Client: The target is a DUF3077 domain-containing protein from Pseudomonas, with this sequence: MKQLRAEPETAGVTSFSGCNLDGQSLFKVNPEVPVSDALEHASCLMDCANKLAVMAACELEDPGAALWAVHYLNEMAKALVDDVTTGVFIASKGAK

The starting minibinder is: SDEELLRELRRAIARGERLFARARDPRQRYLVYSNVYLRIRVVYLKLYLRHGEDSEPVREVRELLREFQEFVAEERRR

The two are predicted to dock like this:
Amino acid sequence: MKQLRAEPETAGVTSFSGCNLDGQSLFKVNPEVPVSDALEHASCLMDCANKLAVMAACELEDPGAALWAVHYLNEMAKALVDDVTTGVFIASKGAK
Amino acid sequence: SDEELLRELRRAIARGERLFARARDPRQRYLVYSNVYLRIRVVYLKLYLRHGEDSEPVREVRELLREFQEFVAEERRR
Repeated sequence: MKQLRAEPETAGVTSFSGCNLDGQSLFKVNPEVPVSDALEHASCLMDCANKLAVMAACELEDPGAALWAVHYLNEMAKALVDDVTTGVFIASKGAK
Repeated sequence: SDEELLRELRRAIARGERLFARARDPRQRYLVYSNVYLRIRVVYLKLYLRHGEDSEPVREVRELLREFQEFVAEERRR
């Protein structure tokens, strides 16, 4: 038994990785993932992004690929945090 | 614990502020800002779920966010 009270879950509505001028996105956060799991994954993504950002700023002569990797990891983390925020909001307002 | 979350967040903010001040490329500055902002949001959500919106730990995270945003605004004016 995971919890006696309902844990908020991802809403499944946040899209990311825009791919064209029409604003279409390639990926979307899956719904119904526990917030605690989603936030832990977001933290891992941000840790990886931070390490690459330090490498790009301090160690690499040509940081281009590292900066793109930082961008994509941050984009994924942002999508998770945004979707969690939406999921928490829904749980707070739709308590039925 | 709450104190461990806040301590780790303060360290992450301080590290991000140093990186932001050193970065000359606008893209690097944006990525550093985004990373720190997201870390603040994660800690906010964890403490919000534990204690609710009107709790002392959540107010402290809001203050940390405000201070970080003031730092960034000041760096952009230089």

Consultant: All structures and outcomes here come from computation, and none has been measured experimentally.

Client: Does Leu31Phe + Arg39Tyr + Tyr48Phe make the binder stick better?

Consultant: No, predicted binding worsens. Phe31 reaches the target's Ala53, but loses leucine's contact with His71 and the backbone hydrogen bond to Asn74. Tyr39 gives up the salt bridge to target Asp47 and only grazes Met46, while Phe48 still meets Val88. The mutations' separate effects are unclear.

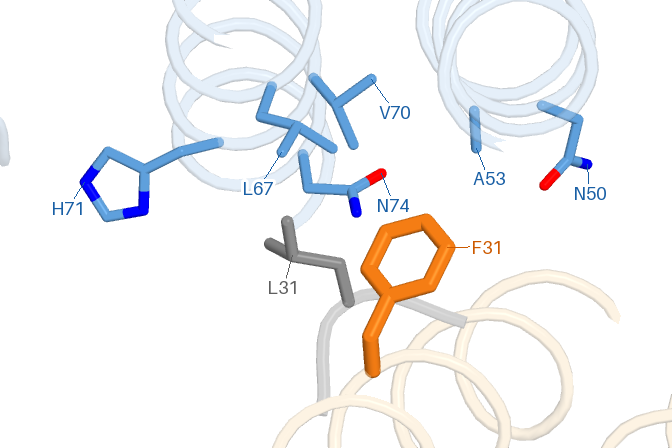
Leu31Phe near target Ala53, Val70, His71 and Asn74, with the old side chain gray, the new one orange and target residues blue. The close-ups each come from a single predicted structure, whose polar contacts are dashed; the text counts only contacts that most of the models share.

Client: Does Arg27Asn + Gln28Ala + Arg41Asn hurt or help?

Consultant: It hurts, in the prediction. The shorter residues at 27 and 28 no longer reach the target's Trp68 and Leu67. Asn41 stays against target Val81 but loses the salt bridge to Asp82 and the hydrogen bond to Thr85. No single loss can be blamed.

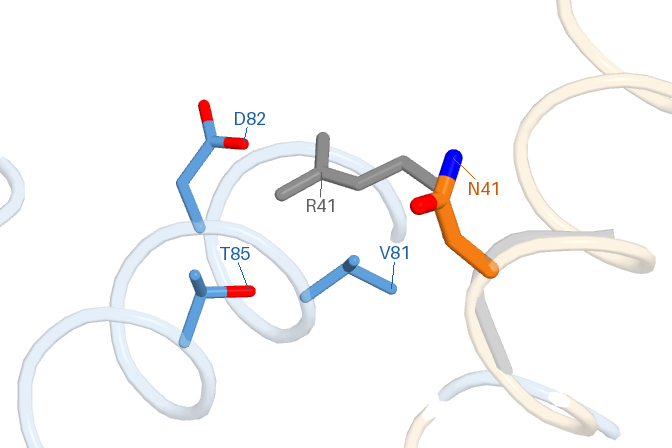
Arg41Asn with target Val81, Asp82 and Thr85.

Client: What is the outcome of Arg27Met + Leu38Phe + Arg39Glu?

Consultant: Severely impaired predicted binding, with no reliable placement of the binder. Leu38 normally nestles among the target's Met46, Ala77, Lys78 and Val81, where a ring might be too bulky. Glu39 could also repel target Asp47, arginine's former partner. Both explanations are conjecture.

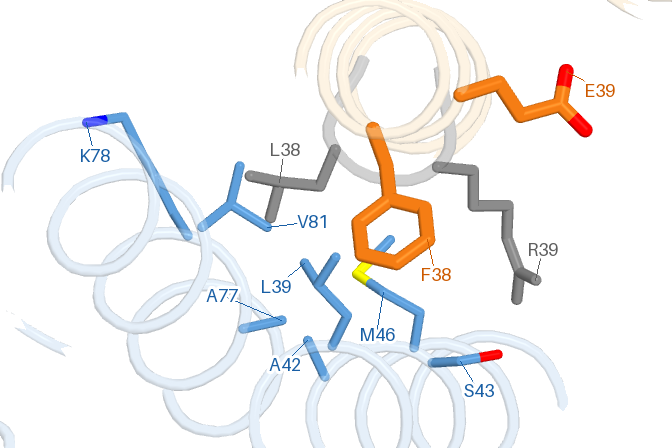
Leu38Phe + Arg39Glu near target Met46, Ala77, Lys78 and Val81.

Client: How does Arg41Glu rank against the running best?

Consultant: Below it in predicted binding. Glutamate still touches the target's Val81, but loses the hydrogen bond to Thr85 and puts a negative charge beside Asp82. Turning attraction into repulsion probably explains the decline.

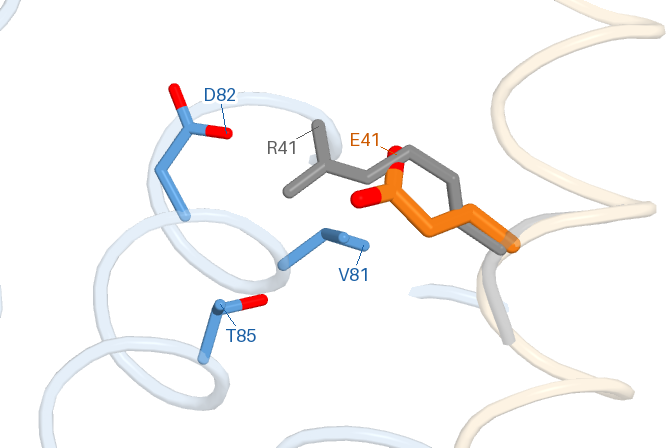
Arg41Glu beside target Val81, Asp82 and Thr85.

Client: Is Leu31Ser expected to increase affinity?

Consultant: No, a decrease is expected. Serine hydrogen-bonds to the target's Asn74 but cannot cover Val70 and His71 as leucine does, and binder Leu19 loses touch with target Val54. Position 31 seems to need leucine's nonpolar bulk.

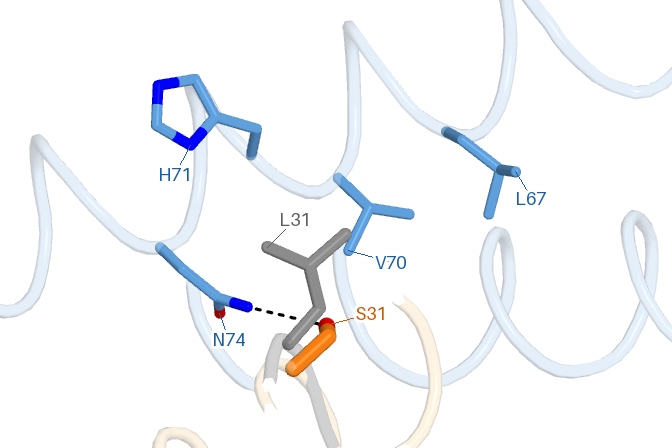
Leu31Ser with target Val70, His71 and Asn74.

Client: Does Arg27Met + Asn35Phe + Leu45Thr reduce affinity?

Consultant: Yes, predicted affinity drops. Met27 lies against the target's Trp68 and His71, and Thr45 still touches target Leu39. Phe35 spreads over target Met46, Ala49, Val70 and Asn74, but cannot make asparagine's hydrogen bonds to the Met46 backbone and Asn74. Binder residues 31 and 39 also lose hydrogen bonds, although Ser34 gains one. The added packing may not repay those losses.

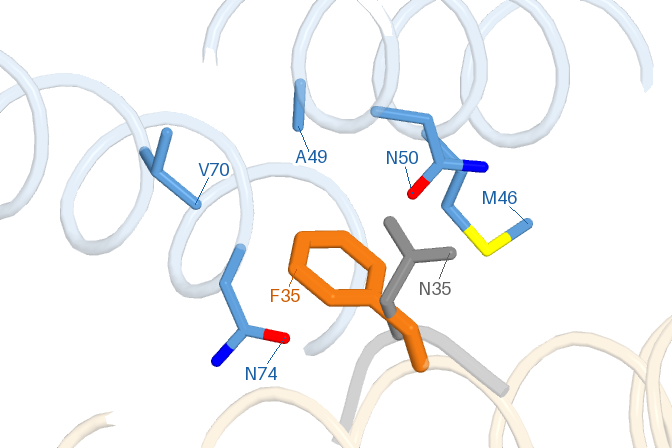
Asn35Phe among target Met46, Ala49, Val70 and Asn74.

Client: Does Arg22Glu + Arg39Tyr + Tyr48Leu make the binder stick better?

Consultant: No, predicted binding stays roughly where it is. Glu22 drops a faint contact with the target's Cys58, and binder positions 48 and 49 leave Val88. Tyr39 rests on target Met46 without the Asp47 salt bridge. New contacts, from binder Leu38 to target Asn74 and binder Lys46 to target Ser43, may compensate. The salt bridge appears dispensable.

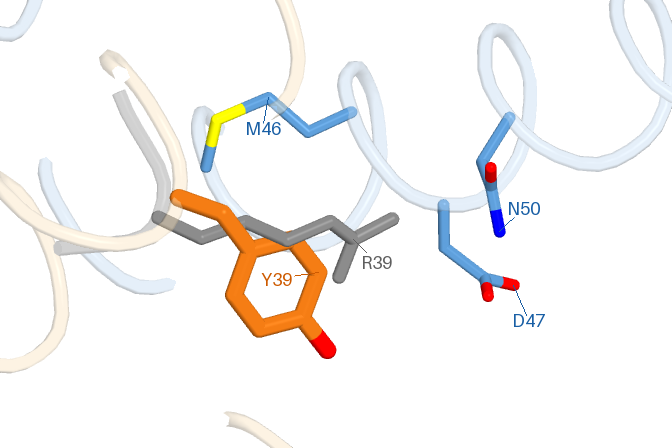
Arg39Tyr near target Met46 and Asp47.

Client: Does Arg22Trp hurt or help?

Consultant: Neither, by prediction. Arginine only brushes the target's Cys58, whereas tryptophan leans on Ala57. That contact is probably too peripheral to matter.

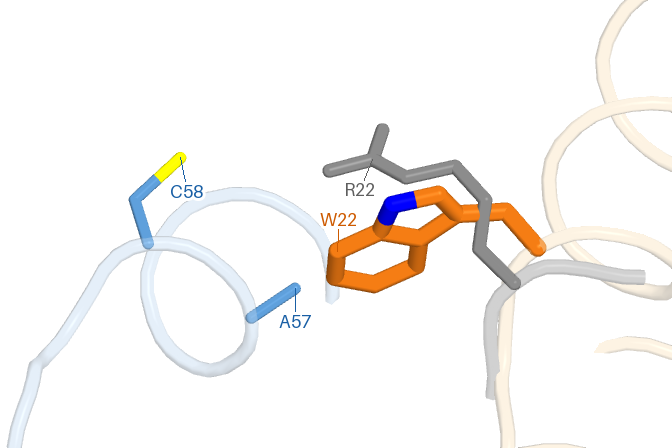
Arg22Trp beside target Ala57 and Cys58.

Client: How would you characterise Leu49Val?

Consultant: Essentially unchanged predicted binding. Valine keeps the contact with the target's Val88 and adds Pro8, in a loop, while binder Leu45 picks up target Val84. Either aliphatic side chain seems adequate at this end of the second helix.

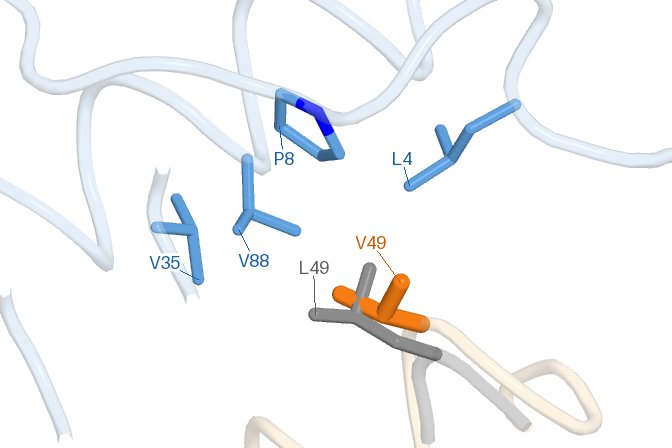
Leu49Val with target Pro8 and Val88.

Client: Where does Leu45Ala rank against the running best?

Consultant: Far below it, with no dependable complex predicted. Leu45, on the binder's second helix, sits against the target's Leu39. Cutting it back to a methyl group plausibly removes an important hydrophobic anchor.

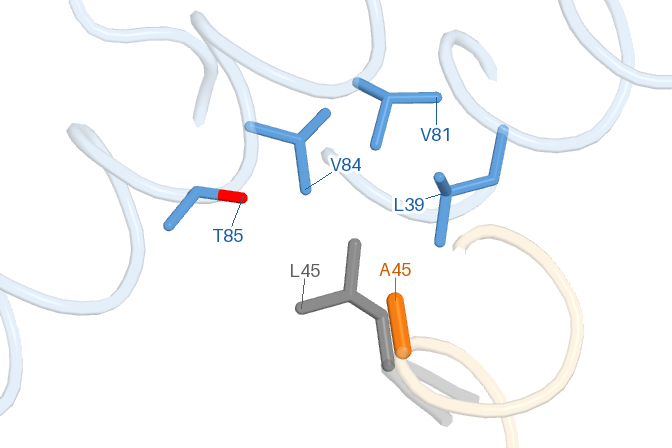
Leu45Ala near target Leu39, Val81 and Val84.

Client: Is Arg15Ser expected to increase affinity?

Consultant: Yes, an increase is expected, and this becomes the running best. Arg15, on the first helix, only skims the target's Asn50, and serine makes no lasting contact, so the contacts do not explain the gain.

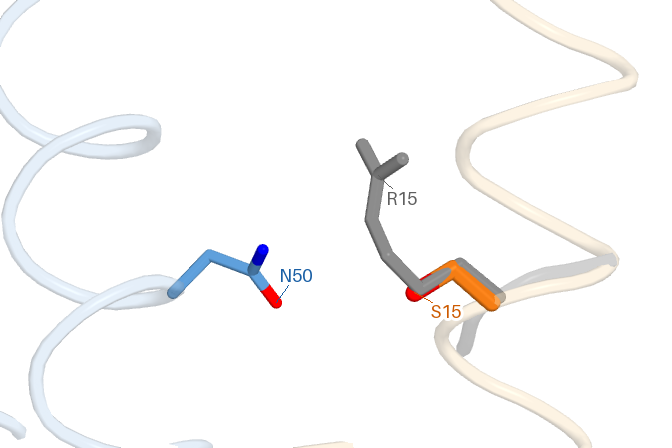
Arg15Ser near target Asn50.

Client: Does Arg27Trp reduce affinity?

Consultant: No, it raises predicted affinity and joins Ser15 in the running best. Arginine touches only the target's Trp68, while tryptophan covers Leu67, Trp68 and His71. Binder Leu38 also gains contact with target Asn74. A broad ring seems well matched to this aromatic and aliphatic patch.

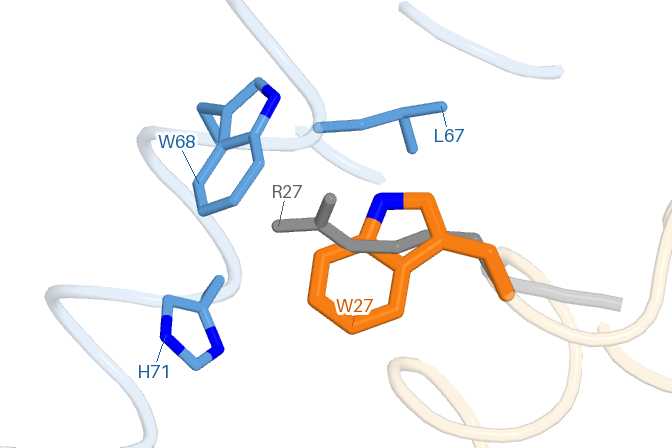
Arg27Trp against target Leu67, Trp68 and His71.

Client: Does Gln28Phe + Ser34Glu + Arg39Asn make the binder stick better?

Consultant: Yes, predicted binding improves, and all three are carried forward. Phe28 extends from the target's Leu67 to Ala53 and Ala57, a nonpolar surface suited to a ring. Glu34 lies against target Asn74 and hydrogen-bonds to it, where serine hardly reaches. Asn39 keeps touching target Met46 but gives up arginine's polar bonds, and binder Ser15 now hydrogen-bonds to target Asn50. The credit belongs to the set.

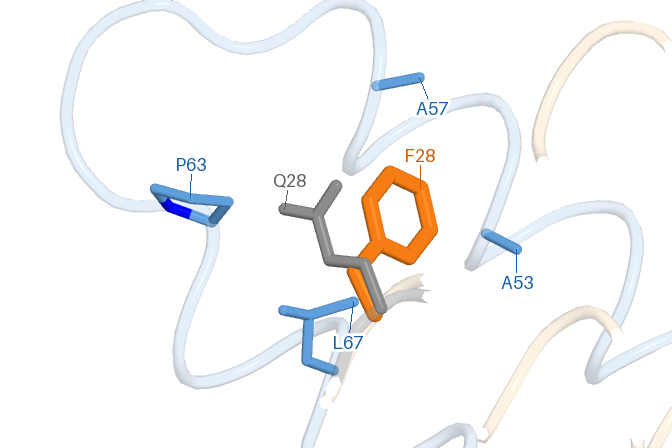
Gln28Phe with target Ala53, Ala57 and Leu67.

Client: Does Leu5Ile hurt or help?

Consultant: Neither, according to the prediction. Both side chains stay clear of the target, so this conservative swap has little to act on.

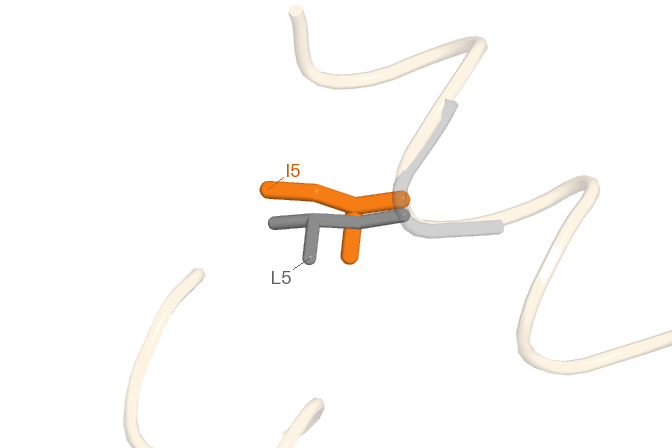
Leu5Ile, with no target residue close enough to show.

Client: What is the outcome of Leu19Val?

Consultant: Predicted binding is about the same. Valine retains the target's Ala53 and Val54 and adds Ala57, while binder Phe28 gains target Ala56. This nonpolar patch apparently accepts either side chain, and Leu19 stays.

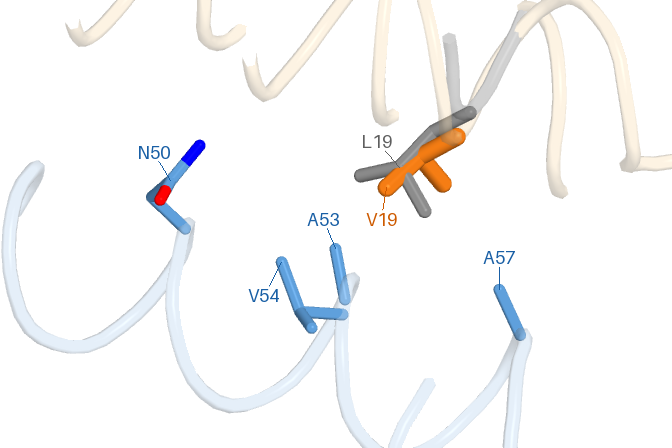
Leu19Val beside target Ala53, Val54 and Ala57.

Client: How does Glu34Leu + Asn35Pro + Leu45Met rank against the running best?

Consultant: Far below it in predicted binding. Leu34 and Pro35 touch the target's Asn74 without hydrogen-bonding to it, and the bonds from binder 35 to the target's Met46 backbone and from Ser15 to target Asn50 disappear. Met45 shifts from target Leu39 to Val84 and Val88. Proline may also distort the helix, though no mutation is isolated here.

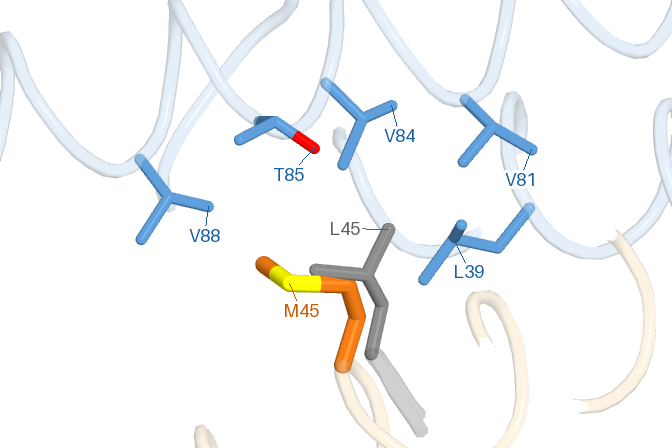
Leu45Met near target Leu39, Val84 and Val88.

Client: Is Arg22Lys expected to increase affinity?

Consultant: No, no change is expected. In the running best, Arg22 hydrogen-bonds to the backbone of the target's Ala57. Lysine loses that bond at no evident cost, again suggesting a tolerant position.

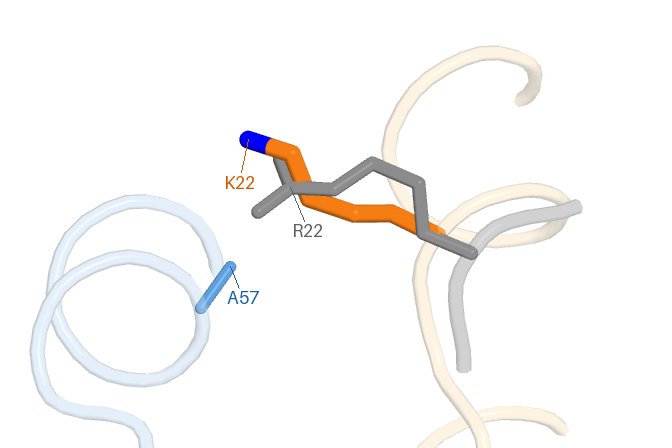
Arg22Lys near target Ala57.

Client: Does Arg41Ser reduce affinity?

Consultant: No, predicted affinity holds about level, although serine loses the bonds to the target's Asp82 and Thr85 and scarcely reaches Val81. The earlier glutamate penalty may therefore reflect repulsion more than lost bonds, though the binder has since changed elsewhere.

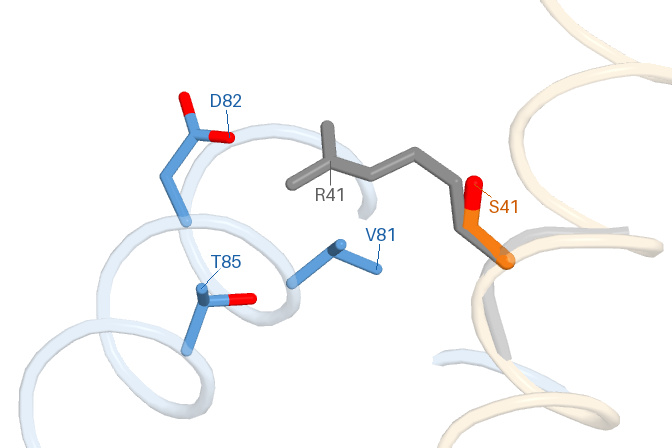
Arg41Ser with target Val81, Asp82 and Thr85.

Client: Does Leu19Val + Phe28Thr + Glu34Gln make the binder stick better?

Consultant: No, predicted binding hardly moves. Val19 trades the target's Ala53 for Ala57, Thr28 keeps only Leu67, and Gln34 preserves the hydrogen bond to Asn74. Binder Trp27 loses target Trp68, while binder Arg22 meets target Cys58 and binder Asn35 bonds to target Asn50. Neither the ring at 28 nor the charge at 34 looks essential in this combination.

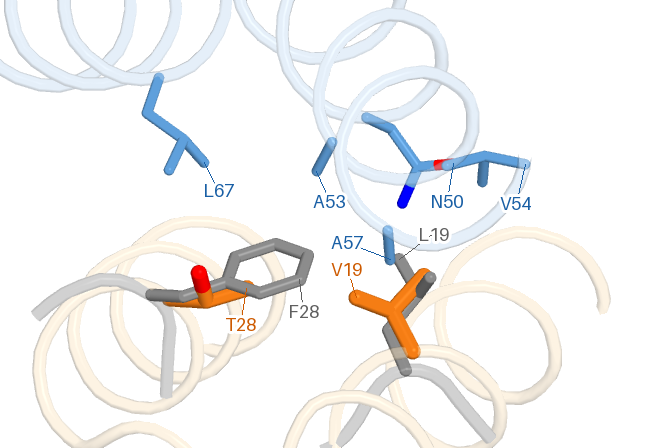
Leu19Val + Phe28Thr near target Ala53, Val54, Ala57 and Leu67.

Client: Which design is best overall?

Consultant: The one carrying Arg15Ser + Arg27Trp + Gln28Phe + Ser34Glu + Arg39Asn. It is predicted to bind far better than the start, with a confidently modelled interface: SDEELLRELRRAIASGERLFARARDPWFRYLVYENVYLNIRVVYLKLYLRHGEDSEPVREVRELLREFQEFVAEERRR

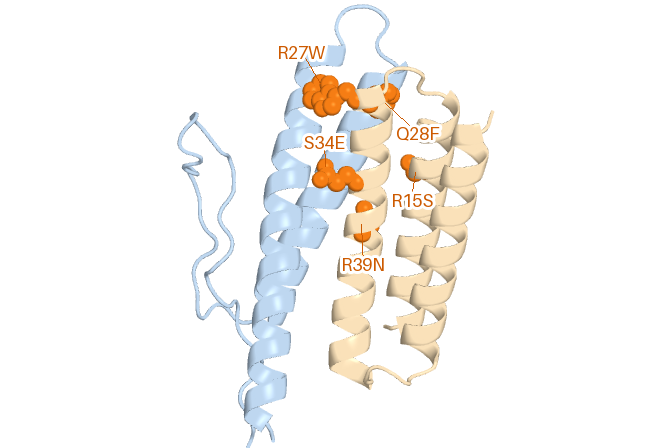
The whole final complex, with the target pale blue, the binder pale orange and side chains that differ from the start as orange spheres.

Client: What does this target want from a binder?

Consultant: The predictions favor a largely hydrophobic face on the binder's second helix. That means tryptophan at 27 over target Leu67, Trp68 and His71, leucine at 31 against Val70 and His71, and leucine at 45 against target Leu39. Binder Leu38, by target Met46 and Lys78, is worth keeping, although it is only changed alongside other mutations.

They also favor hydrogen bonds to target Asn74, from asparagine at binder 35 and glutamate or glutamine at 34, and serine over arginine at 15. Phe28 and Asn39 belong to the best combination without being individually established. Binder positions 19 and 49 accept valine, and 22 tolerates varied side chains.

The predictions argue against shrinking binder 31 or 45, or placing an acid at 41 beside target Asp82. More tentatively, they disfavor phenylalanine at 31, 35 or 38, proline at 35, and an acid at 39 near target Asp47.